Side-chain substitutions in a nanobody directed at thioredoxin-1

The target is thioredoxin-1 from Nostocales, a member of a family of small proteins that carry out thiol–disulfide exchange. The site lies along a helix in the later part of its chain and the loop that follows. The binder is a nanobody of 121 residues, with three variable loops (CDR1, CDR2 and CDR3) on a supporting framework.

Target sequence: MLSVNERTFTQEVLESSVPVLVNFEAPWCGLCRIIHPLLLQFQAECGDELKLVGVNADQNFKLSNTYRLKSLPTLLLIEKGIVKQRLEGFPGKDDLRQALEAIKFTYTSHEKIDIAGVRGQGAGGKNYSNHN

Starting nanobody sequence: QVQLQESGGGLVQAGGSLRLSCAASGRTVSGMLMGWFRQAPGTEREFVAAIIVGTGTTYYADSVKGRFTISIDKAKNTVYLQMNSLKPEDTAVYYCAARDISSSSPGPDYWGQGTQVTVSS

Predicted structure:
């Protein structure tokens, strides 16, 4: 997981050409360590279409304040510099797994699947036109 | 195999409310993640809300959190989006979407045709 700080955040996150899942964590956060393997598996499932970065909230106080962190871990899905989804306050690993499924649901909706609406007809296939 | 039909869109004044419905047919929606996306003219389609049908767990985009509520009626195979405190920036075509939660593919597998929501000032 790429480590990002206040110096590199703009380049690595805000200026990223793909969506970025930002994991705010800290060394004292036990849940942050438990979820780390799930985040790496999720990144592998999403391939190059999603970037995963970590931010140490204790060492990056301006970032923690900018995004108004209330708890750790906090995960932000940032796309084109805009927070699209925020995951926080979950009690355990299984809750995060469900939240990551929700992110997979959202993440391909606006860039890669808009082929004239063909795949949106509910027929199970993609790339068909039914308007002919 | 799954068909999604939205309804409930329309014209509403700012501060008003609407309730969207998405009826699924073809199979039961147990085991699915269902939700809503929206697209305004000249913008990319964006996520609004999702629900894991089996657990009832919900997720919201930051822009709608606290104003919109997603829910499911499993017996009717229907997901709802209650939209309160509507703003002009909520004006969009709203699409229902679904994905089998066991799918290895990212993103929704099924889409509805969309329903227009227009919020006037």
């Amino acid at each position: 997981m790429l480590s990002v700080n206040e110096r590199t955040f703009t380049q690595e996150v805000l200026e990223s050409s793909v969506p970025v899942l930002v994991n705010f964590e800290a060394p004292w956060c036990g849940l942050c360590r438990i979820i780390h393997p799930l985040l790496l598996q999720f990144q592998a499932e999403c391939g190059d279409e999603l970037k995963l970065v970590g931010v140490n909230a204790d060492q990056n106080f301006k970032l923690s304040n900018t995004y108004r962190l209330k708890s750790l871990p906090t995960l932000l899905l940032i796309e084109k510099g805009i927070v699209k989804q925020r995951l926080e306050g979950f009690p355990g690993k299984d809750d995060l797994r469900q939240a990551l499924e929700a992110i997979k649901f959202t993440y391909t909706s606006h860039e890669k699947i808009d082929i004239a609406g063909v795949r949106g007809q509910g027929a199970g296939g993609k790339n068909y036109s039914n308007h002919n | 195999q799954v068909q999604l039909q939205e309804s409930g869109g329309g014209l509403v004044q700012a501060g008003g409310s609407l309730r969207l419905s998405c009826a699924a047919s073809g199979r039961t929606v147990s085991g699915m993640l269902m939700g809503w996306f929206r697209q305004a003219p000249g913008t990319e389609r964006e996520f609004v809300a999702a629900i894991i049908v089996g657990t009832g767990t919900t997720y919201y985009a930051d822009s709608v959190k606290g104003r919109f509520t997603i829910s499911i009626d499993k017996a009717k195979n229907t997901v709802y989006l209650q939209m309160n405190s509507l703003k002009p920036e909520d004006t969009a075509v709203y699409y229902c979407a679904a994905r089998d939660i066991s799918s290895s593919s990212p993103g929704p597998d099924y889409w509805g045709q969309g329903t227009q929501v227009t919020v006037s000032s």

Residues are numbered sequentially along each chain, without an antibody numbering scheme. All structures and effects described here come from computational prediction and may differ from what the real proteins do. Each candidate makes one substitution in the best design so far, called the reference, and is compared with it. The starting nanobody is the first reference.

We begin with P108F in CDR3, where the proline rests against the aromatic ring of target F105. In this variant, the interaction with the target is predicted to weaken, and the reference stands. No reliable binding arrangement emerges, so the phenylalanine's contacts are unknown. Proline is compact and restricts the backbone, and the loop may depend on one or both properties.

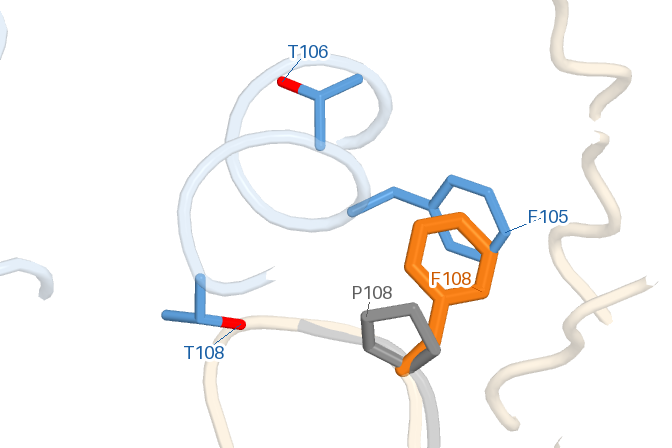
P108F is laid onto the earlier design's pose near target F105, T106 and T108, with the old side chain gray, the new one orange and target residues blue. These views use one predicted model apiece and draw its polar contacts as dashes; the text counts only contacts that most of the models share.

G35A adds a methyl group to a CDR1 glycine that only grazes target F105. For G35A, the model expects binding to fall, so the glycine stays. This candidate also lacks a dependable pose. One possible reason is that the absence of a side chain leaves room needed by the target's ring or by neighboring binder residues.

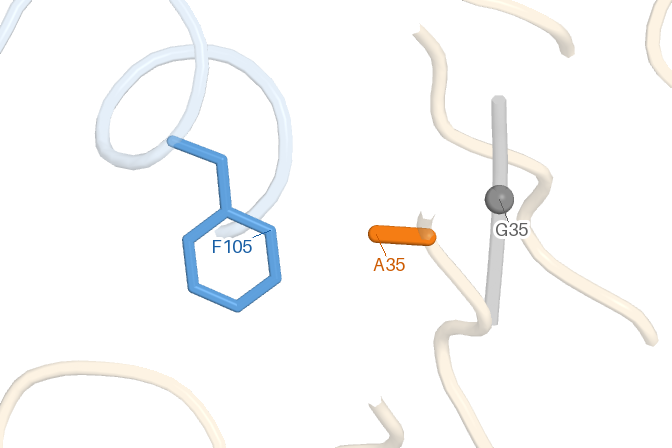
G35A is shown beside target F105.

L33I, also in CDR1, alters a leucine that lies against target E101, A102 and F105. Carrying L33I, the binder is predicted to attach more firmly, and this candidate becomes the reference. The isoleucine retains A102 and F105 but leaves E101. As the pose shifts, binder E44 loses touch with target H110, and binder T57 loses its hydrogen bond to target Q98. These losses do not explain a gain, although isoleucine branches closer to the backbone and may fit the nonpolar patch better.

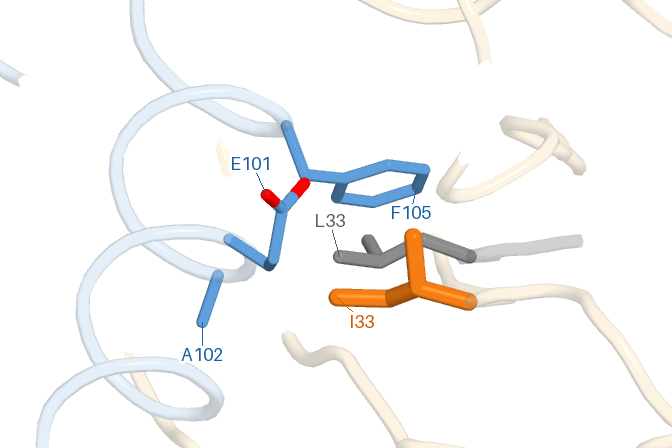
L33I is shown with target E101, A102 and F105.

G107N places an amide side chain in CDR3. The glycine's backbone hydrogen-bonds to the backbone of target K104 and also to target T108. The variant is likely to bind about as well as the reference, and it is not retained. The asparagine loses those bonds and only brushes target T108 and H110. In the shifted pose, however, binder D62 forms a salt bridge with target K84, which may offset the loss.

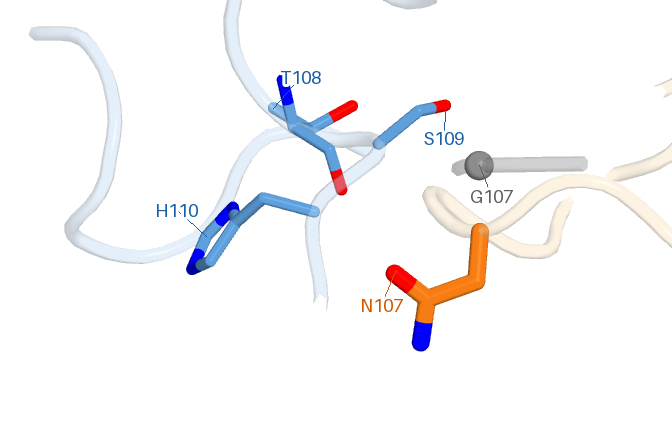
G107N is shown near target T108, S109 and H110, with the old binder laid onto the new pose.

P106L changes the adjacent CDR3 proline, which in the reference contacts target K104 and T108. If P106L is introduced, the predicted result is improved binding, and the leucine joins I33 in the reference. With some adjustment of the pose, it reaches target C46, E49, K104 and Y107. A leucine extends farther than a proline ring, and it probably benefits from covering the cysteine, the tyrosine and the carbon-rich stems of the two charged residues. Charged side chains can offer useful packing surface below their tips.

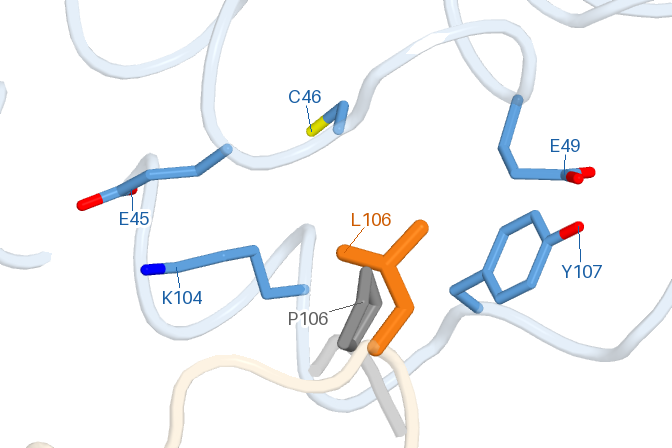
P106L is shown among target E45, C46, E49, K104 and Y107, with the old binder laid onto the new pose.

T57S removes a methyl group from a CDR2 threonine, which in the current reference again forms a hydrogen bond with target Q98. For T57S, computed binding is steady, and the threonine is kept. The pose moves, but serine makes the same bond. Both residues carry a hydroxyl, so the methyl appears to contribute little in this setting.

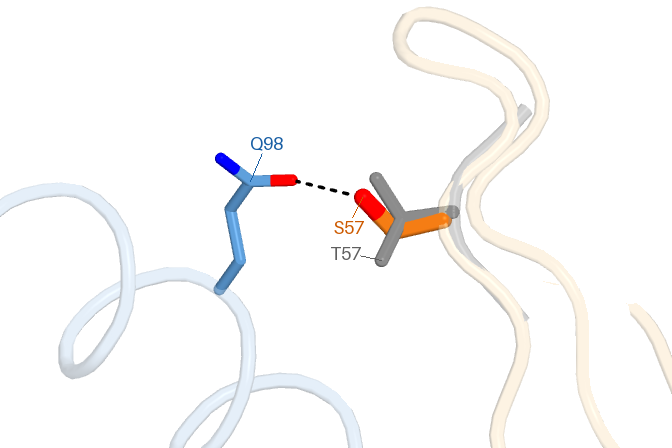
T57S is shown beside target Q98, with the old binder laid onto the new pose.

T55P affects another CDR2 threonine, one that both touches target Q98 and hydrogen-bonds to it. In the T55P variant, the modelled interaction is preserved, and the reference is unchanged. Proline still rests on Q98 in a shifted pose, but it has no hydroxyl to make the bond. That bond seems dispensable here, perhaps because an exposed glutamine can bond with water instead.

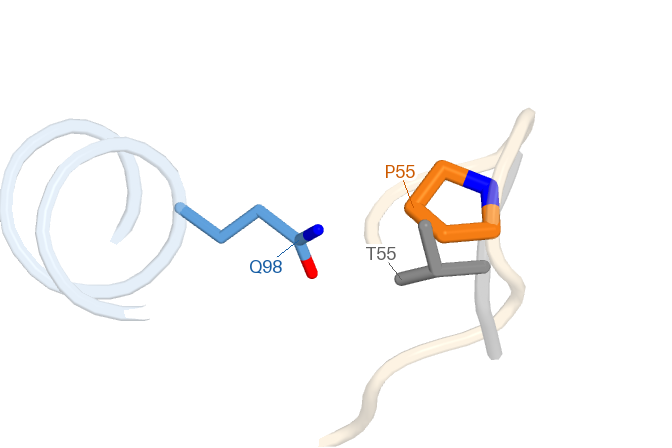
T55P is shown beside target Q98.

Y59F removes the hydroxyl from a CDR2 tyrosine that contacts target A99 and A102 and donates a hydrogen bond to the A99 backbone. For Y59F, the model expects binding to rise, and the substitution is carried forward. The phenylalanine lies against target Q98, A99 and A102, while the accompanying shift brings binder T57 into packing contact with Q98. Alanines present a small, nonpolar surface, and a closer fit against it is plausibly worth more than the lost bond.

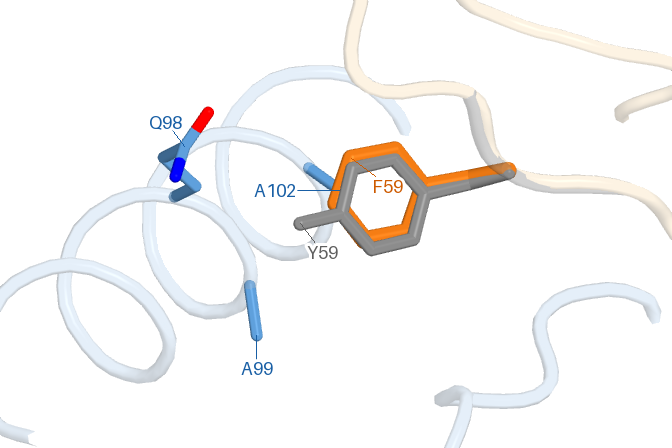
Y59F is shown with target Q98, A99 and A102, with the old binder laid onto the new pose.

G31T adds a side chain at a CDR1 position that has no consistent contact with the target. Carrying G31T, the binder is expected to attach with about equal firmness, so the glycine remains. Although the pose shifts, the threonine likewise finds no lasting partner. This position probably lies too far from the target to matter much.

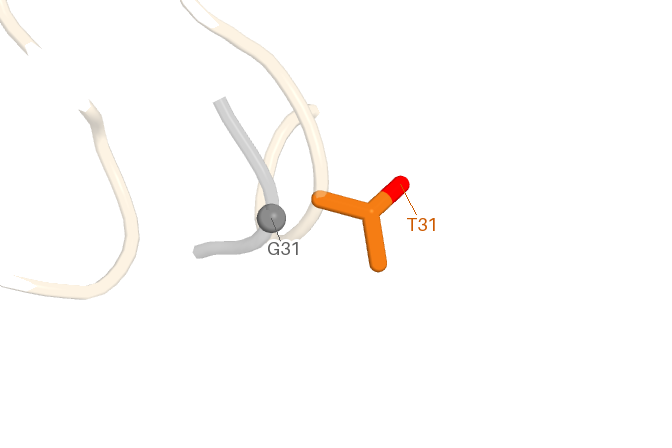
G31T is shown with no target residue close enough to be drawn.

R99I replaces a CDR3 arginine that lies against target K104 and F105, with its positive charge close to that of the lysine. The variant is likely to bind far less avidly than the reference and is set aside. Isoleucine still touches F105 but loses K104, and the nanobody adopts a different pose. Removing an apparent repulsion is therefore no guarantee of a gain. The long arginine may supply packing, or support for CDR3, that a short branched residue cannot.

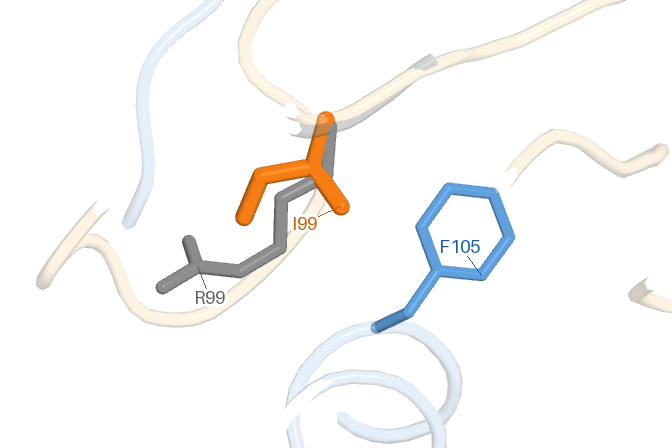
R99I is shown beside target F105, with the old binder laid onto the new pose.

P108L returns to the CDR3 proline resting on target F105, this time with an aliphatic replacement. If P108L is introduced, the prediction is impaired binding, and the proline stays. Leucine also contacts F105, but the binder docks differently. Since neither phenylalanine nor leucine serves as well, hydrophobic character alone seems insufficient. Proline's small size or its control of the loop is the likelier requirement.

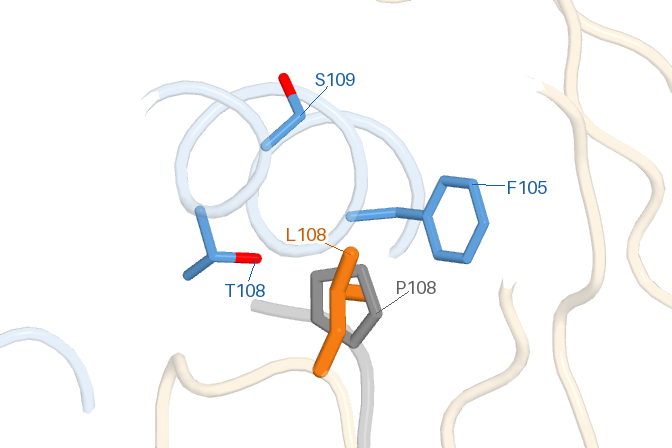
P108L is shown near target F105, T108 and S109, with the old binder laid onto the new pose.

F59L exchanges the CDR2 ring lying on target Q98, A99 and A102 for a smaller, branched side chain. For F59L, predicted binding is higher, and this candidate becomes the reference. Leucine keeps A102 and now meets target I103 and Q85, the latter on a strand. The shifted pose lets the backbone of binder Y60 hydrogen-bond to Q85, while binder I33 gains target E101 and binder F37 gains target T108. The smaller residue may allow the nanobody to settle between helix and strand, with benefits well beyond the substituted position.

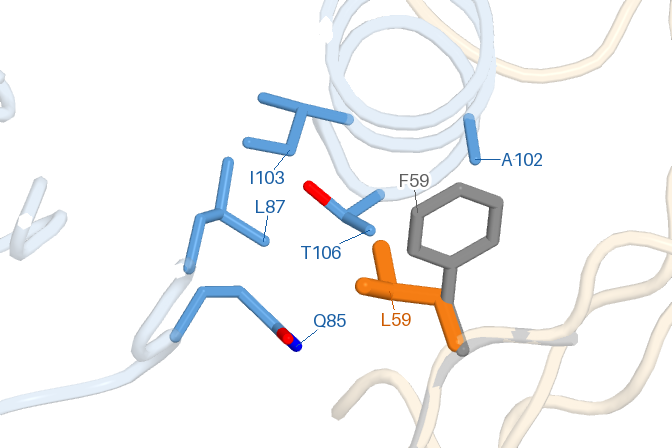
F59L is shown among target Q85, L87, A102, I103 and T106, with the old binder laid onto the new pose.

T55L puts a larger, nonpolar residue in place of the threonine that touches and hydrogen-bonds to target Q98. In the T55L variant, the interaction is predicted to weaken, so the threonine is retained. Leucine keeps the contact but loses the bond, and the pose shifts. Proline lost the same bond without an evident penalty, so that loss is an incomplete explanation. Leucine's bulk may suit this polar spot poorly, or the bond may matter more in the newer reference.

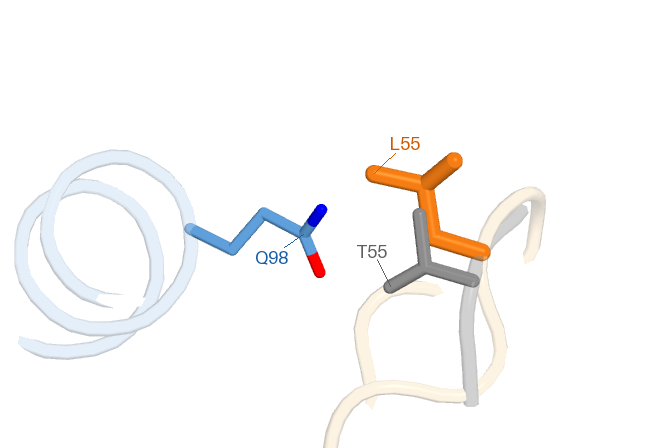
T55L is shown beside target Q98.

G107E introduces an acidic side chain at the CDR3 glycine whose backbone bonds to that of target K104. For G107E, the model expects binding to fall sharply, and the candidate is dropped. The bond disappears, and the glutamate only skims target T108 and S109. In the shifted pose, binder Q39 contacts target I113 and bonds to its backbone, and binder R99 bonds to the backbone of target E101. Binder A97, however, leaves target F105, which suggests that the new contacts come at the cost of more valuable central packing.

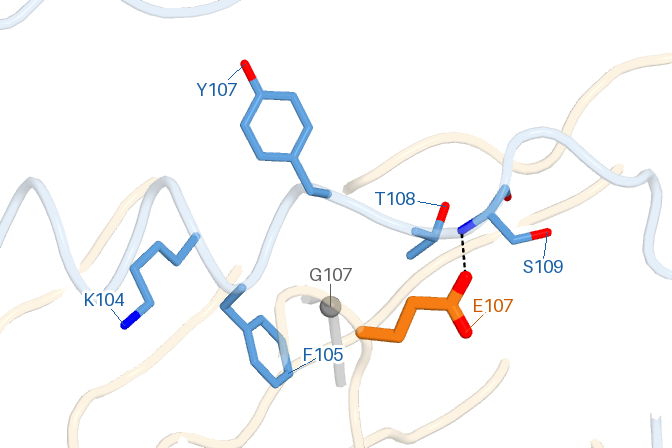
G107E is shown near target K104, F105, Y107, T108 and S109.

G107S tests a small, neutral side chain at the same glycine, again with the backbone bond to target K104 present in the reference. Carrying G107S, the binder is predicted to attach much less firmly, and the glycine stays. Serine loses the bond and makes only glancing contact with target T108 and E111. The pose shifts, and binder R99 gains a salt bridge and a backbone hydrogen bond with target E101 but leaves K104, while binder A97 again leaves F105.

All the replacements at binder position 107 break the backbone bond, yet asparagine was tolerated, so the bond alone cannot account for the outcomes. Asparagine gained a salt bridge elsewhere and was tested before the changes at positions 106 and 59. The later interface may depend more heavily on the close approach that glycine allows.

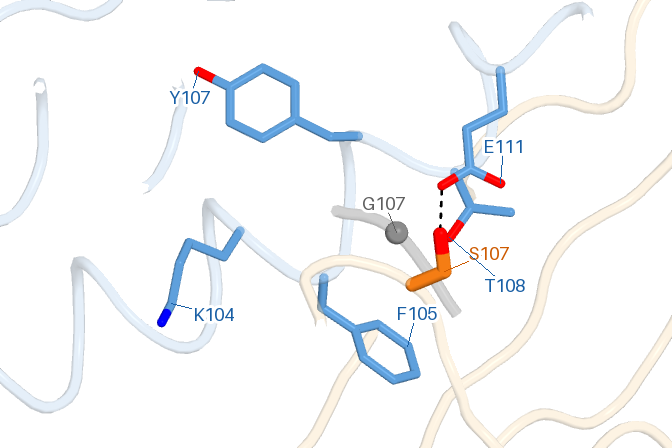
G107S is shown near target K104, F105, Y107, T108 and E111.

The best design overall is the F59L candidate, which differs from the start by L33I, P106L and Y59L, the last reached by way of phenylalanine. Its predicted binding is far better than that of the starting nanobody, although confidence in the modelled interface is only moderate.

Final nanobody sequence: QVQLQESGGGLVQAGGSLRLSCAASGRTVSGMIMGWFRQAPGTEREFVAAIIVGTGTTLYADSVKGRFTISIDKAKNTVYLQMNSLKPEDTAVYYCAARDISSSSLGPDYWGQGTQVTVSS

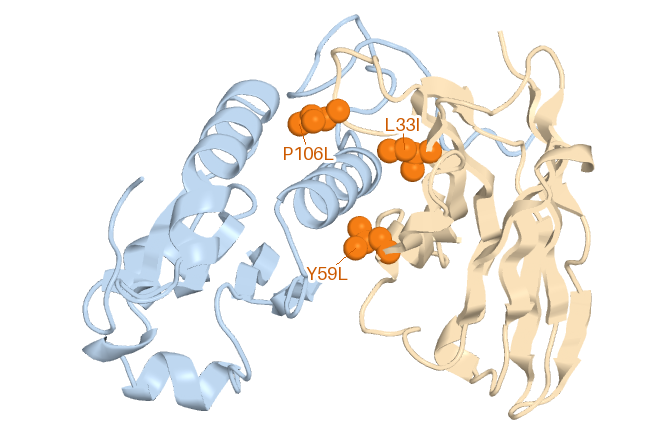
The final complex is shown with the target pale blue, the binder pale orange and the side chains that differ from the start as orange spheres.

The predictions favor a binder that encloses target F105, here with I33, F37, F47, A50, A97, R99 and P108. Around that ring they prefer isoleucine at binder position 33, glycine at 35, proline at 108 and the long arginine at 99, despite its proximity to target K104. On either side they favor leucine, at binder position 59 against target Q85, A102 and I103, and at 106 against target C46, E49, K104 and Y107. Glycine at 107 maintains the backbone bond to K104. Near target Q98, compact residues suffice, with threonine or proline at binder position 55 and threonine or serine at 57. The salt bridge from binder E44 to target K80 is present in both the starting and final models, but its importance is untested.

The changes to avoid, on these predictions, are added bulk at binder positions 35 and 108, leucine at 55, isoleucine at 99, and glutamate or serine at 107. Above all, the models favor a close fit against the target's helix, and new polar contacts appear to be a poor exchange for disturbing the packing around F105.